# Designing a minibinder for a bacterial PIN domain protein

An aspartate stands out on this face of the target, a bacterial PIN domain-containing protein, placing a negative charge beside a hydrophobic patch. All structures and outcomes here come from computation, not measurement.

Target: MKHKVYIETSVVSYLTAWRSRDLVIAGNQETTKEWWDRKNEFDIFISQFVLDEAAAGDSGAAHARLDALQGIRELEVVEQVIEIAQELVIQTALPSKARLDALHIAVAALHRMNFLLTWNCTHIANPMQRPMIENVIRGFGYTPPVICTPQELLEALNENYEPDY

Starting minibinder, 82 residues: SKKEERKKAVEELQKLLKEYESGGNSPYDLPKSRGRKENEDGEEVPYKESDFSEEKKKKINENSKKYQKTVELIQKVIDLLQ

Co-folded model of the target and the binder:
């Protein structure tokens, strides 16, 4: 049975954006493309929250993001998703700008995703917030998804590689 | 107190809803003619409605309905806390 991965919007943004002149960002864009080419090794999911964010902004860029997401299964947004997100906002030190990011964590947790894939290291993949996020999720009776970047998940796939000593 | 905690929860959800809606019109609007593609001569021209398949138009309409349902769900949670 394949691992279930929730793809957060920033992954699609890196996948479809113009190549950056910033070498770190461009490298992350290439890593994102590499992971995307291997996405069939997982059961992949999005939500209404991803679709809404992907549709925003410049129409050409939005079109590219929405095209990349075509055919991906959508997690249902139910009342408890909002309740979990509310508790995340209240209990964690997520900055005020991260209020919408709590929706991604909540929907991934409620639907029992194994991984939440994101480049949003400021808010979602912030290691200083992870223990409190996990405590909130466990308080609702769910197992927290592993929050990771495309680079981290791609490296995990390559673990069958014998390491150099 | 519990009343103060509930009031804070309502305020945070109201801010969340406002942020969710502040993308202007529905985020599921079709890419408007402002978006551009290249024609056979390499010139940038606006998209036309005919550039979108009926399948894609159906998908956009379905997403618009789901967006409205999500907005209503957030409002429902706000109402339950008040």
């Amino acid at each position: 049975m394949k691992h279930k991965v929730y793809i957060e919007t920033s992954v699609v943004s890196y996948l479809t954006a113009w190549r950056s002149r910033d070498l770190v960002i461009a490298g992350n864009q290439e890593t994102t493309k590499e992971w995307w080419d291997r996405k069939n090794e997982f059961d992949i999911f999005i939500s209404q929250f991803v679709l809404d964010e992907a549709a925003a902004g410049d129409s050409g860029a939005a079109h590219a993001r929405l095209d990349a997401l075509q055919g991906i299964r959508e997690l249902e947004v139910v009342e408890q998703v909002i309740e979990i997100a509310q508790e995340l906002v209240i209990q964690t030190a997520l900055p005020s700008k991260a209020r919408l990011d709590a929706l991604h964590i909540a929907v991934a947790a409620l639907h029992r995703m194994n991984f939440l894939l994101t480049w949003n290291c400021t808010h979602i993949a912030n290691p200083m917030q992870r223990p409190m996020i996990e405590n909130v999720i466990r308080g609702f009776g769910y197992t927290p998804p592993v929050i990771c970047t495309p680079q981290e998940l791609l490296e995990a796939l390559n673990e069958n590689y014998e390491p150099d000593y | 107190s519990k009343k103060e905690e509930r009031k804070k929860a309502v305020e945070e959800l109201q801010k969340l809803l406002k942020e969710y809606e502040s993308g202007g019109n529905s985020p599921y609007d079709l890419p408007k003619s402002r978006g551009r593609k290249e024609n056979e001569d390499g010139e940038e021209v606006p998209y036309k409605e005919s550039d979108f398949s009926e399948e894609k138009k159906k998908k956009i309409n379905e997403n618009s309905k789901k967006y409205q349902k999500t907005v209503e769900l957030i409002q429902k949670v706000i109402d339950l806390l008040q």

That aspartate, target Asp52, hydrogen-bonds with binder Tyr20, which also lies against target Phe49, Leu100 and Leu103. The binder's first helix pairs Glu12 and Glu19 with target Arg99, while its second gathers Leu73, Ile74 and Val77 around target Ile82.

## 1. L80P

L80P scores far below the starting design and is dropped. Binder Leu80 only grazes target Glu79, yet the mutant cannot be placed reliably on the target. Proline probably disrupts the end of the second helix.

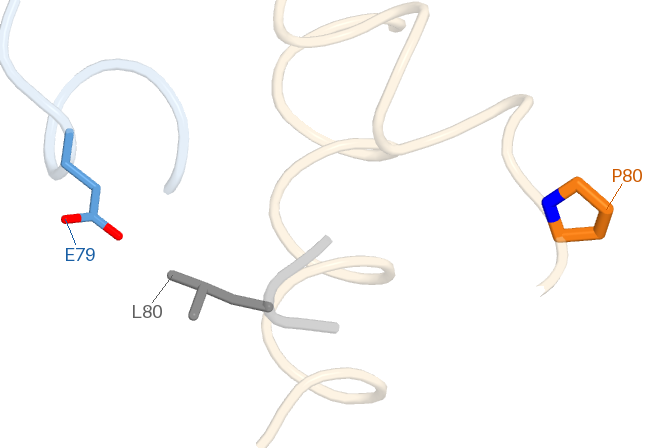
L80P overlaid on the earlier pose, with the old side chain gray, the new one orange and target Glu79 blue. Dashes in these pictures mark polar contacts in a single prediction; the text counts only contacts that most of the models share.

## 2. A9I

A9I is disfavored by the calculation, so the starting design stays. In the first helix, isoleucine keeps alanine's contact with target Gln86 and adds Ile90. The extra bulk may crowd a close fit.

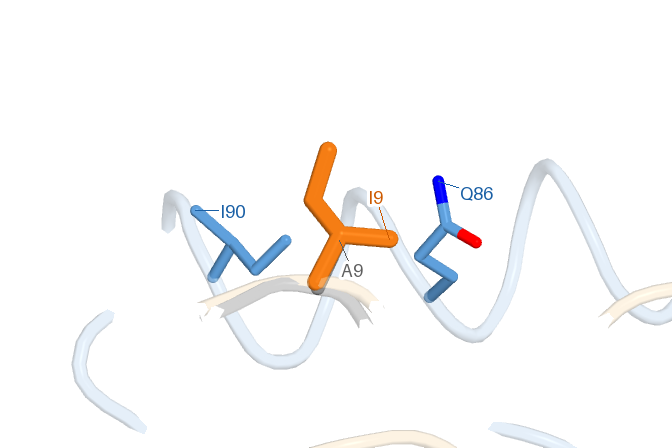
A9I beside target Gln86 and Ile90.

## 3. S33D+K59F

S33D+K59F is predicted to be advantageous and becomes the best design so far. Neither original residue has a steady target contact. In the binder's loop, Asp33 brushes target Asp58 and Ala61; on the second helix, Phe59 meets target Leu66. This hydrophobic contact is a plausible cause, but the edits are not tested separately.

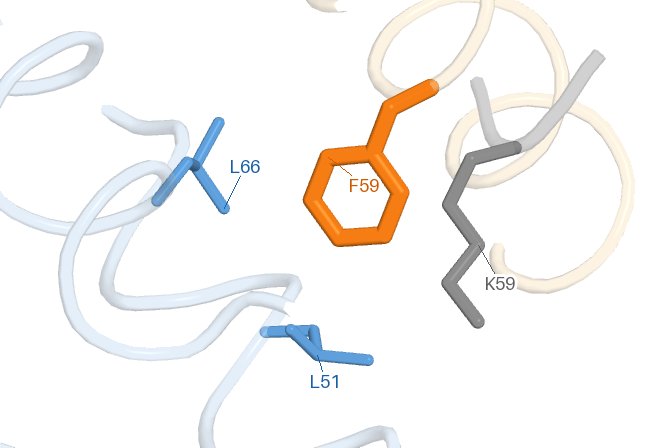
K59F with target Leu51 and Leu66.

## 4. K56L

K56L scores above the best design so far and is carried forward. On the second helix, lysine forms a salt bridge with target Asp67 and hydrogen bonds with target Gln70 and the Leu66 backbone. Leucine instead rests against target His63, Leu66 and Asp67. Covering this patch with a nonpolar side chain may be worth more than polar bonds that compete with water.

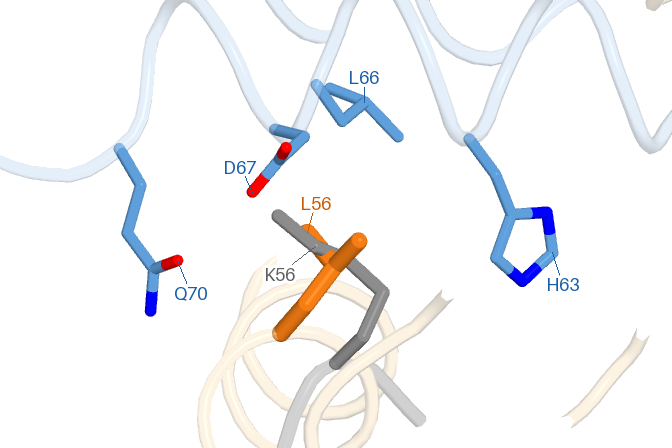
K56L among target His63, Leu66, Asp67 and Gln70.

## 5. E44M

E44M is predicted to be tolerated, with no clear gain, and is not kept. On the binder's second strand, methionine still touches target Trp18 but loses glutamate's hydrogen bond to it, suggesting that this bond is dispensable.

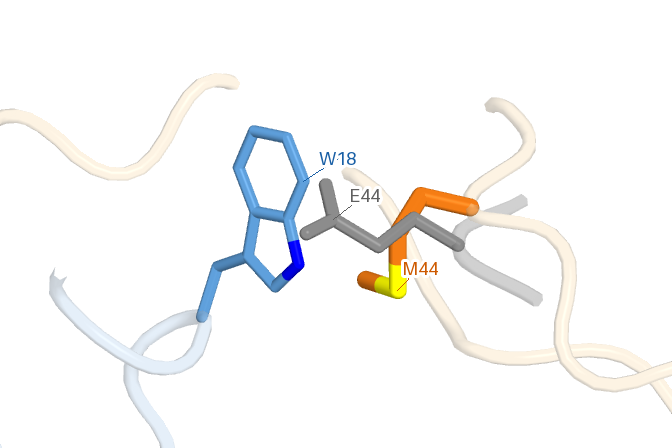
E44M next to target Trp18.

## 6. Y67F

Y67F makes the design more likely to bind, by the model, and is kept. Both rings reach from the second helix to target Asp52. Without the hydroxyl, the binder shifts, bringing its loop residue Pro27 against target Asp52, Ala55 and Ala56. The benefit may come from this new seating.

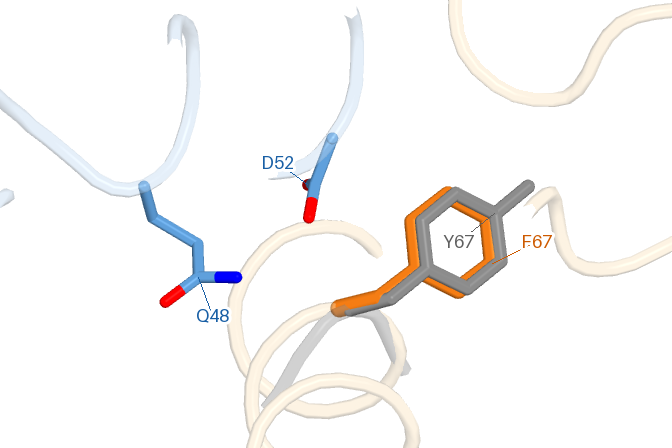
Y67F with target Gln48 and Asp52.

## 7. R36Y

R36Y scores below the best design so far. On the first strand, arginine only skims target Trp18, Asp58 and Gly60, whereas tyrosine contacts target Thr16 and Ala17 and hydrogen-bonds to target Lys33. The binder moves and loses its Pro27 contacts, which may outweigh these gains.

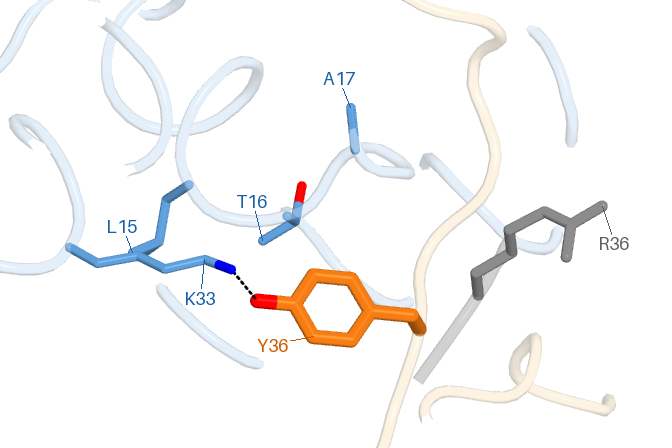
R36Y near target Leu15, Thr16, Ala17 and Lys33, with the old binder overlaid on the new pose.

## 8. A9E+D33G

The calculation disfavors A9E+D33G. Binder Glu9 adds a backbone hydrogen bond with target Gln86 and reaches target Ile90, but sits near the target's negative Glu87. Binder Gly33 grazes target Ala61, where aspartate had no steady partner. Charge repulsion, a looser loop or both could be responsible.

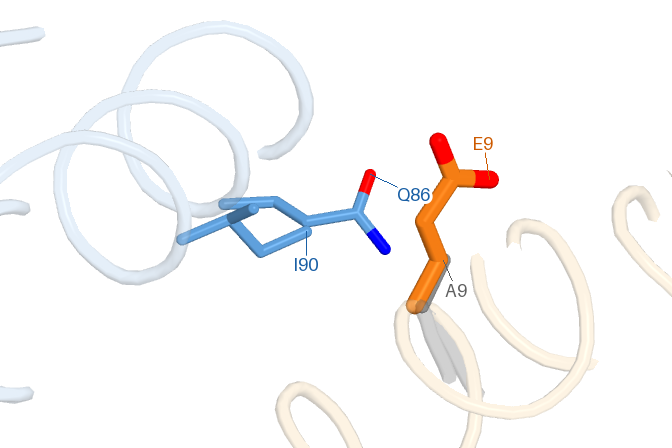
A9E beside target Gln86 and Ile90.

## 9. E55L

E55L is predicted to be severely damaging. Glu55, on the binder's second helix, makes only glancing contact with target Gln70, and the mutant has no dependable modelled placement. The contacts do not explain so large a loss.

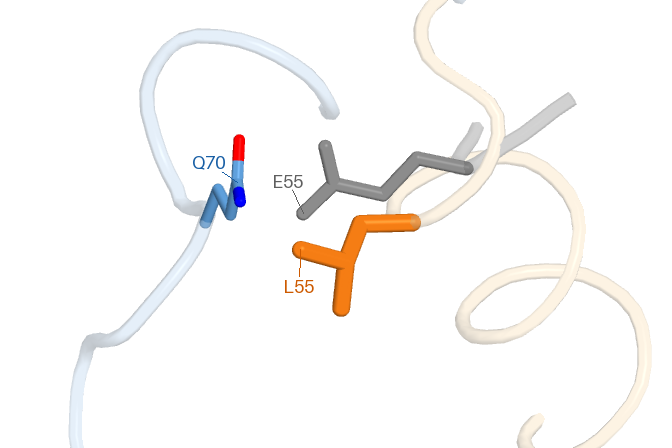
E55L with target Gln70.

## 10. N63E

N63E leaves the design less likely to bind, by the model. On the second helix, asparagine hydrogen-bonds to target Gln48. Glutamate makes a backbone hydrogen bond there and touches target Leu51, but approaches target Glu74 as the pose shifts. Repulsion between the acids is a likely cost.

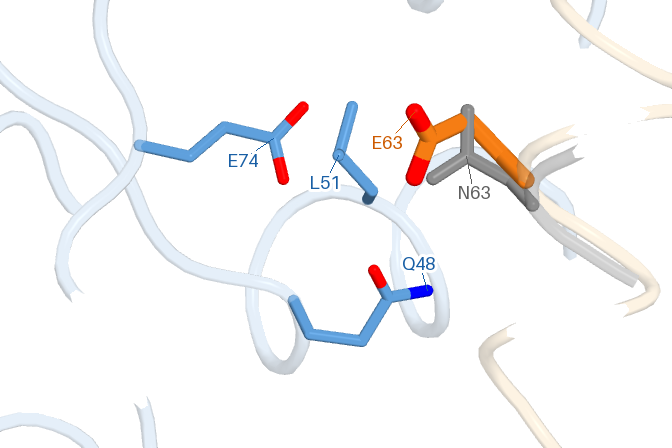
N63E among target Gln48, Leu51 and Glu74.

## 11. F59M

F59M is disfavored by the calculation. Methionine keeps the contacts with target Leu66 and Gln70 but misses target Leu51, which phenylalanine reaches in the best design so far. The broad ring probably spans the leucines better.

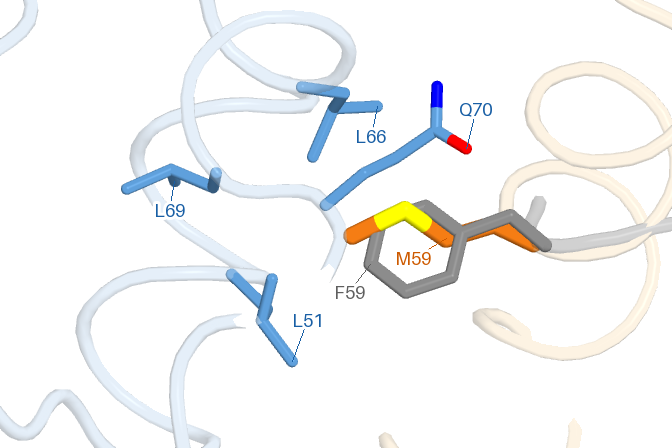
F59M with target Leu51, Leu66, Leu69 and Gln70.

## 12. E44V+F67K

E44V+F67K scores below the best design so far. Binder Val44 still touches target Trp18, and binder Lys67 lies against target Asp52 without a salt bridge. The pose shifts, separating binder Tyr20 from target Leu103. Losing the ring may matter, but neither edit can be blamed alone.

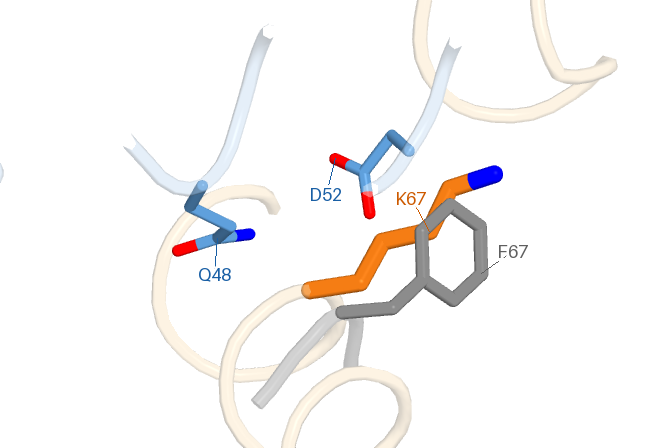
F67K beside target Gln48 and Asp52.

## 13. Y47E

Y47E is predicted to be damaging. The binder's loop tyrosine lies against target Gly60 and His63, while glutamate finds no lasting partner and the pose moves. The ring probably helps anchor this loop.

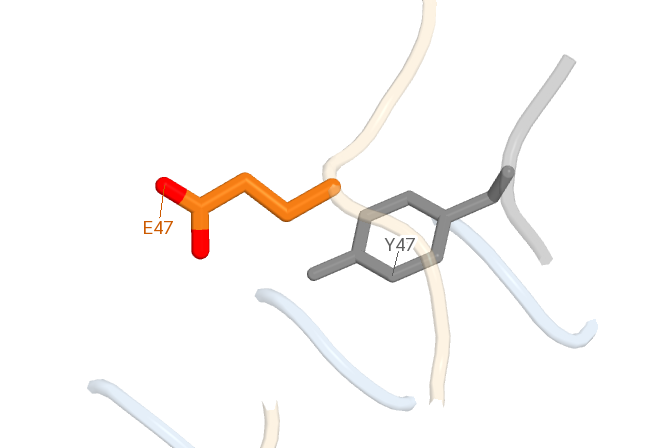
Y47E with the old binder overlaid on the new pose and no target residue near enough to draw.

## 14. L73F

The L73F mutant is less likely to bind, by the model. On the second helix, phenylalanine meets the same target residues as leucine: Val77, Val78, Glu79 and Ile82. The binder shifts, however, and its Lys8 and Pro27 lose contacts, suggesting that the ring is too bulky.

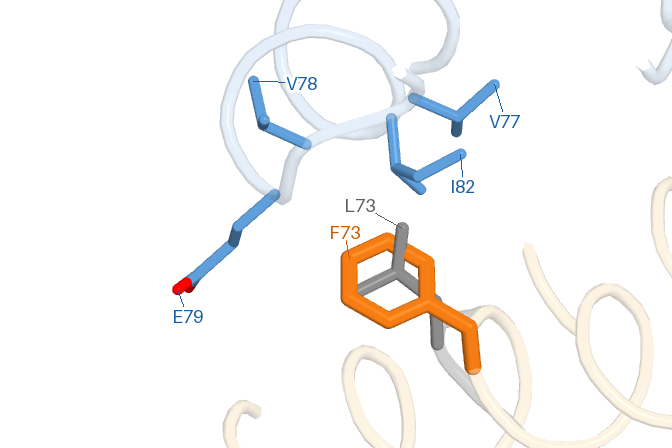
L73F against target Val77, Val78, Glu79 and Ile82.

## 15. L73Y

L73Y scores far below the best design so far. Tyrosine keeps target Val77 and Ile82 but trades Val78 and Glu79 for target Phe49, and the binder adopts a different pose. A hydroxyl added to a large ring probably suits this mostly nonpolar patch even less.

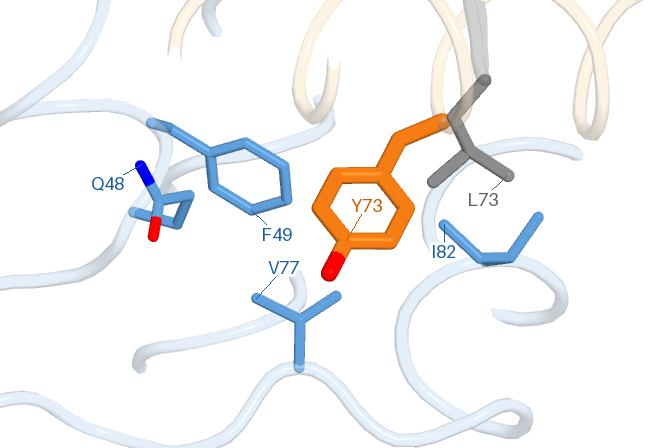
L73Y near target Gln48, Phe49, Val77 and Ile82, with the old binder overlaid on the new pose.

## 16. L56F+N63E

L56F+N63E is disfavored by the calculation. Binder Phe56 contacts target His63 and Leu66, as leucine does. Binder Glu63 loses the hydrogen bond to target Gln48 and again nears target Glu74. N63E is disfavored alone, so the effect of L56F remains unclear.

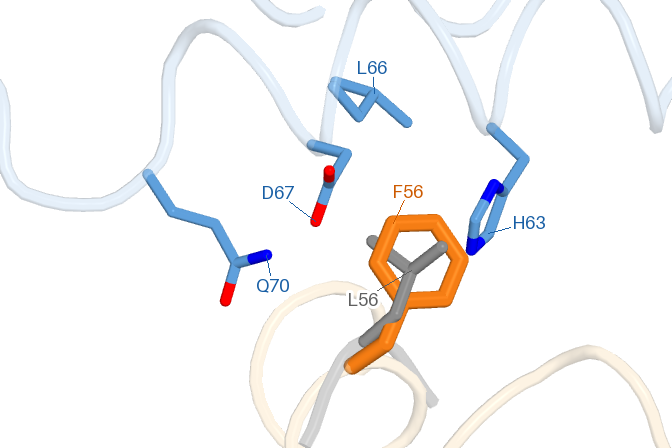
L56F among target His63, Leu66, Asp67 and Gln70.

## 17. R34N+N63W

R34N+N63W is predicted to be strongly damaging. The binder's loop position 34 loses a faint contact with target Ser59. Binder Trp63 gives up target Gln48, instead hydrogen-bonding to target Asp52 and lying against it and Ala55. It may displace binder Pro27 from those residues, though R34N could also contribute.

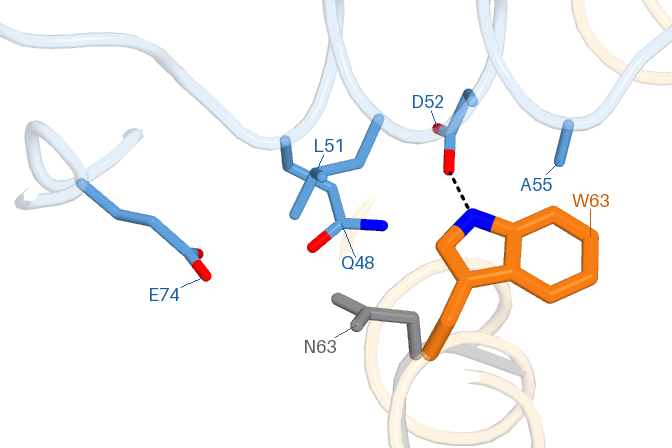
N63W with target Gln48, Leu51, Asp52, Ala55 and Glu74.

## 18. R36K

R36K scores about level with the best design so far and is not adopted. Arginine skims target Trp18, Asp58 and Gly60, and lysine only Asp58. Keeping a flexible, positive side chain at this edge appears to change little.

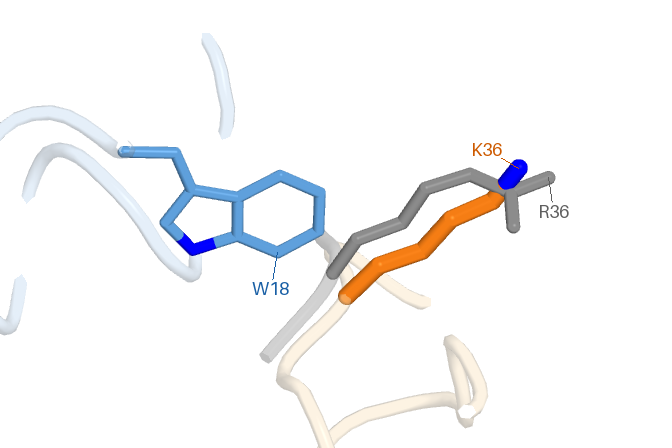
R36K with target Trp18.

## What this target wants from a binder

The overall best design carries S33D+K56L+K59F+Y67F and scores far above the start.

Final sequence: SKKEERKKAVEELQKLLKEYESGGNSPYDLPKDRGRKENEDGEEVPYKESDFSEELKKFINENSKKFQKTVELIQKVIDLLQ

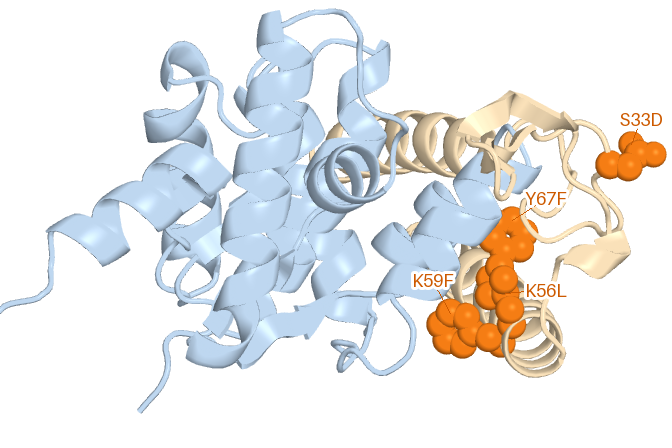
The final complex, with the target pale blue, the binder pale orange and side chains changed from the start as orange spheres.

The predictions favor nonpolar side chains of the right size along the binder's second helix: Leu56 and Phe59 over target Leu66, Phe67 beside target Asp52, and Leu73 against target Val77 and Ile82. On the first helix, the best design keeps a small Ala9 facing target Gln86, with binder Leu16 and Tyr20 covering target Leu100 and Leu103. In the binder's loops, Pro27 and Tyr28 meet target Asp52 and Ala55, and an aromatic residue at position 47 meets target His63.

Polar partners complete the modelled interface. Binder Tyr20 and Tyr28 hydrogen-bond to target Asp52, and the binder's neutral Asn63 to target Gln48. Salt bridges join binder Glu12 and Glu19 to target Arg99, binder Lys66 to target Glu74, and binder Lys76 to target Glu79.

In the binder, the predictions argue against rings at 36 or 73, extra bulk at 9, glutamate at 47 or 63, methionine at 59, leucine at 55 and proline at 80. Many disfavored mutants gain contacts while unseating binder Pro27, so a new contact is best judged alongside what the rest of the interface loses.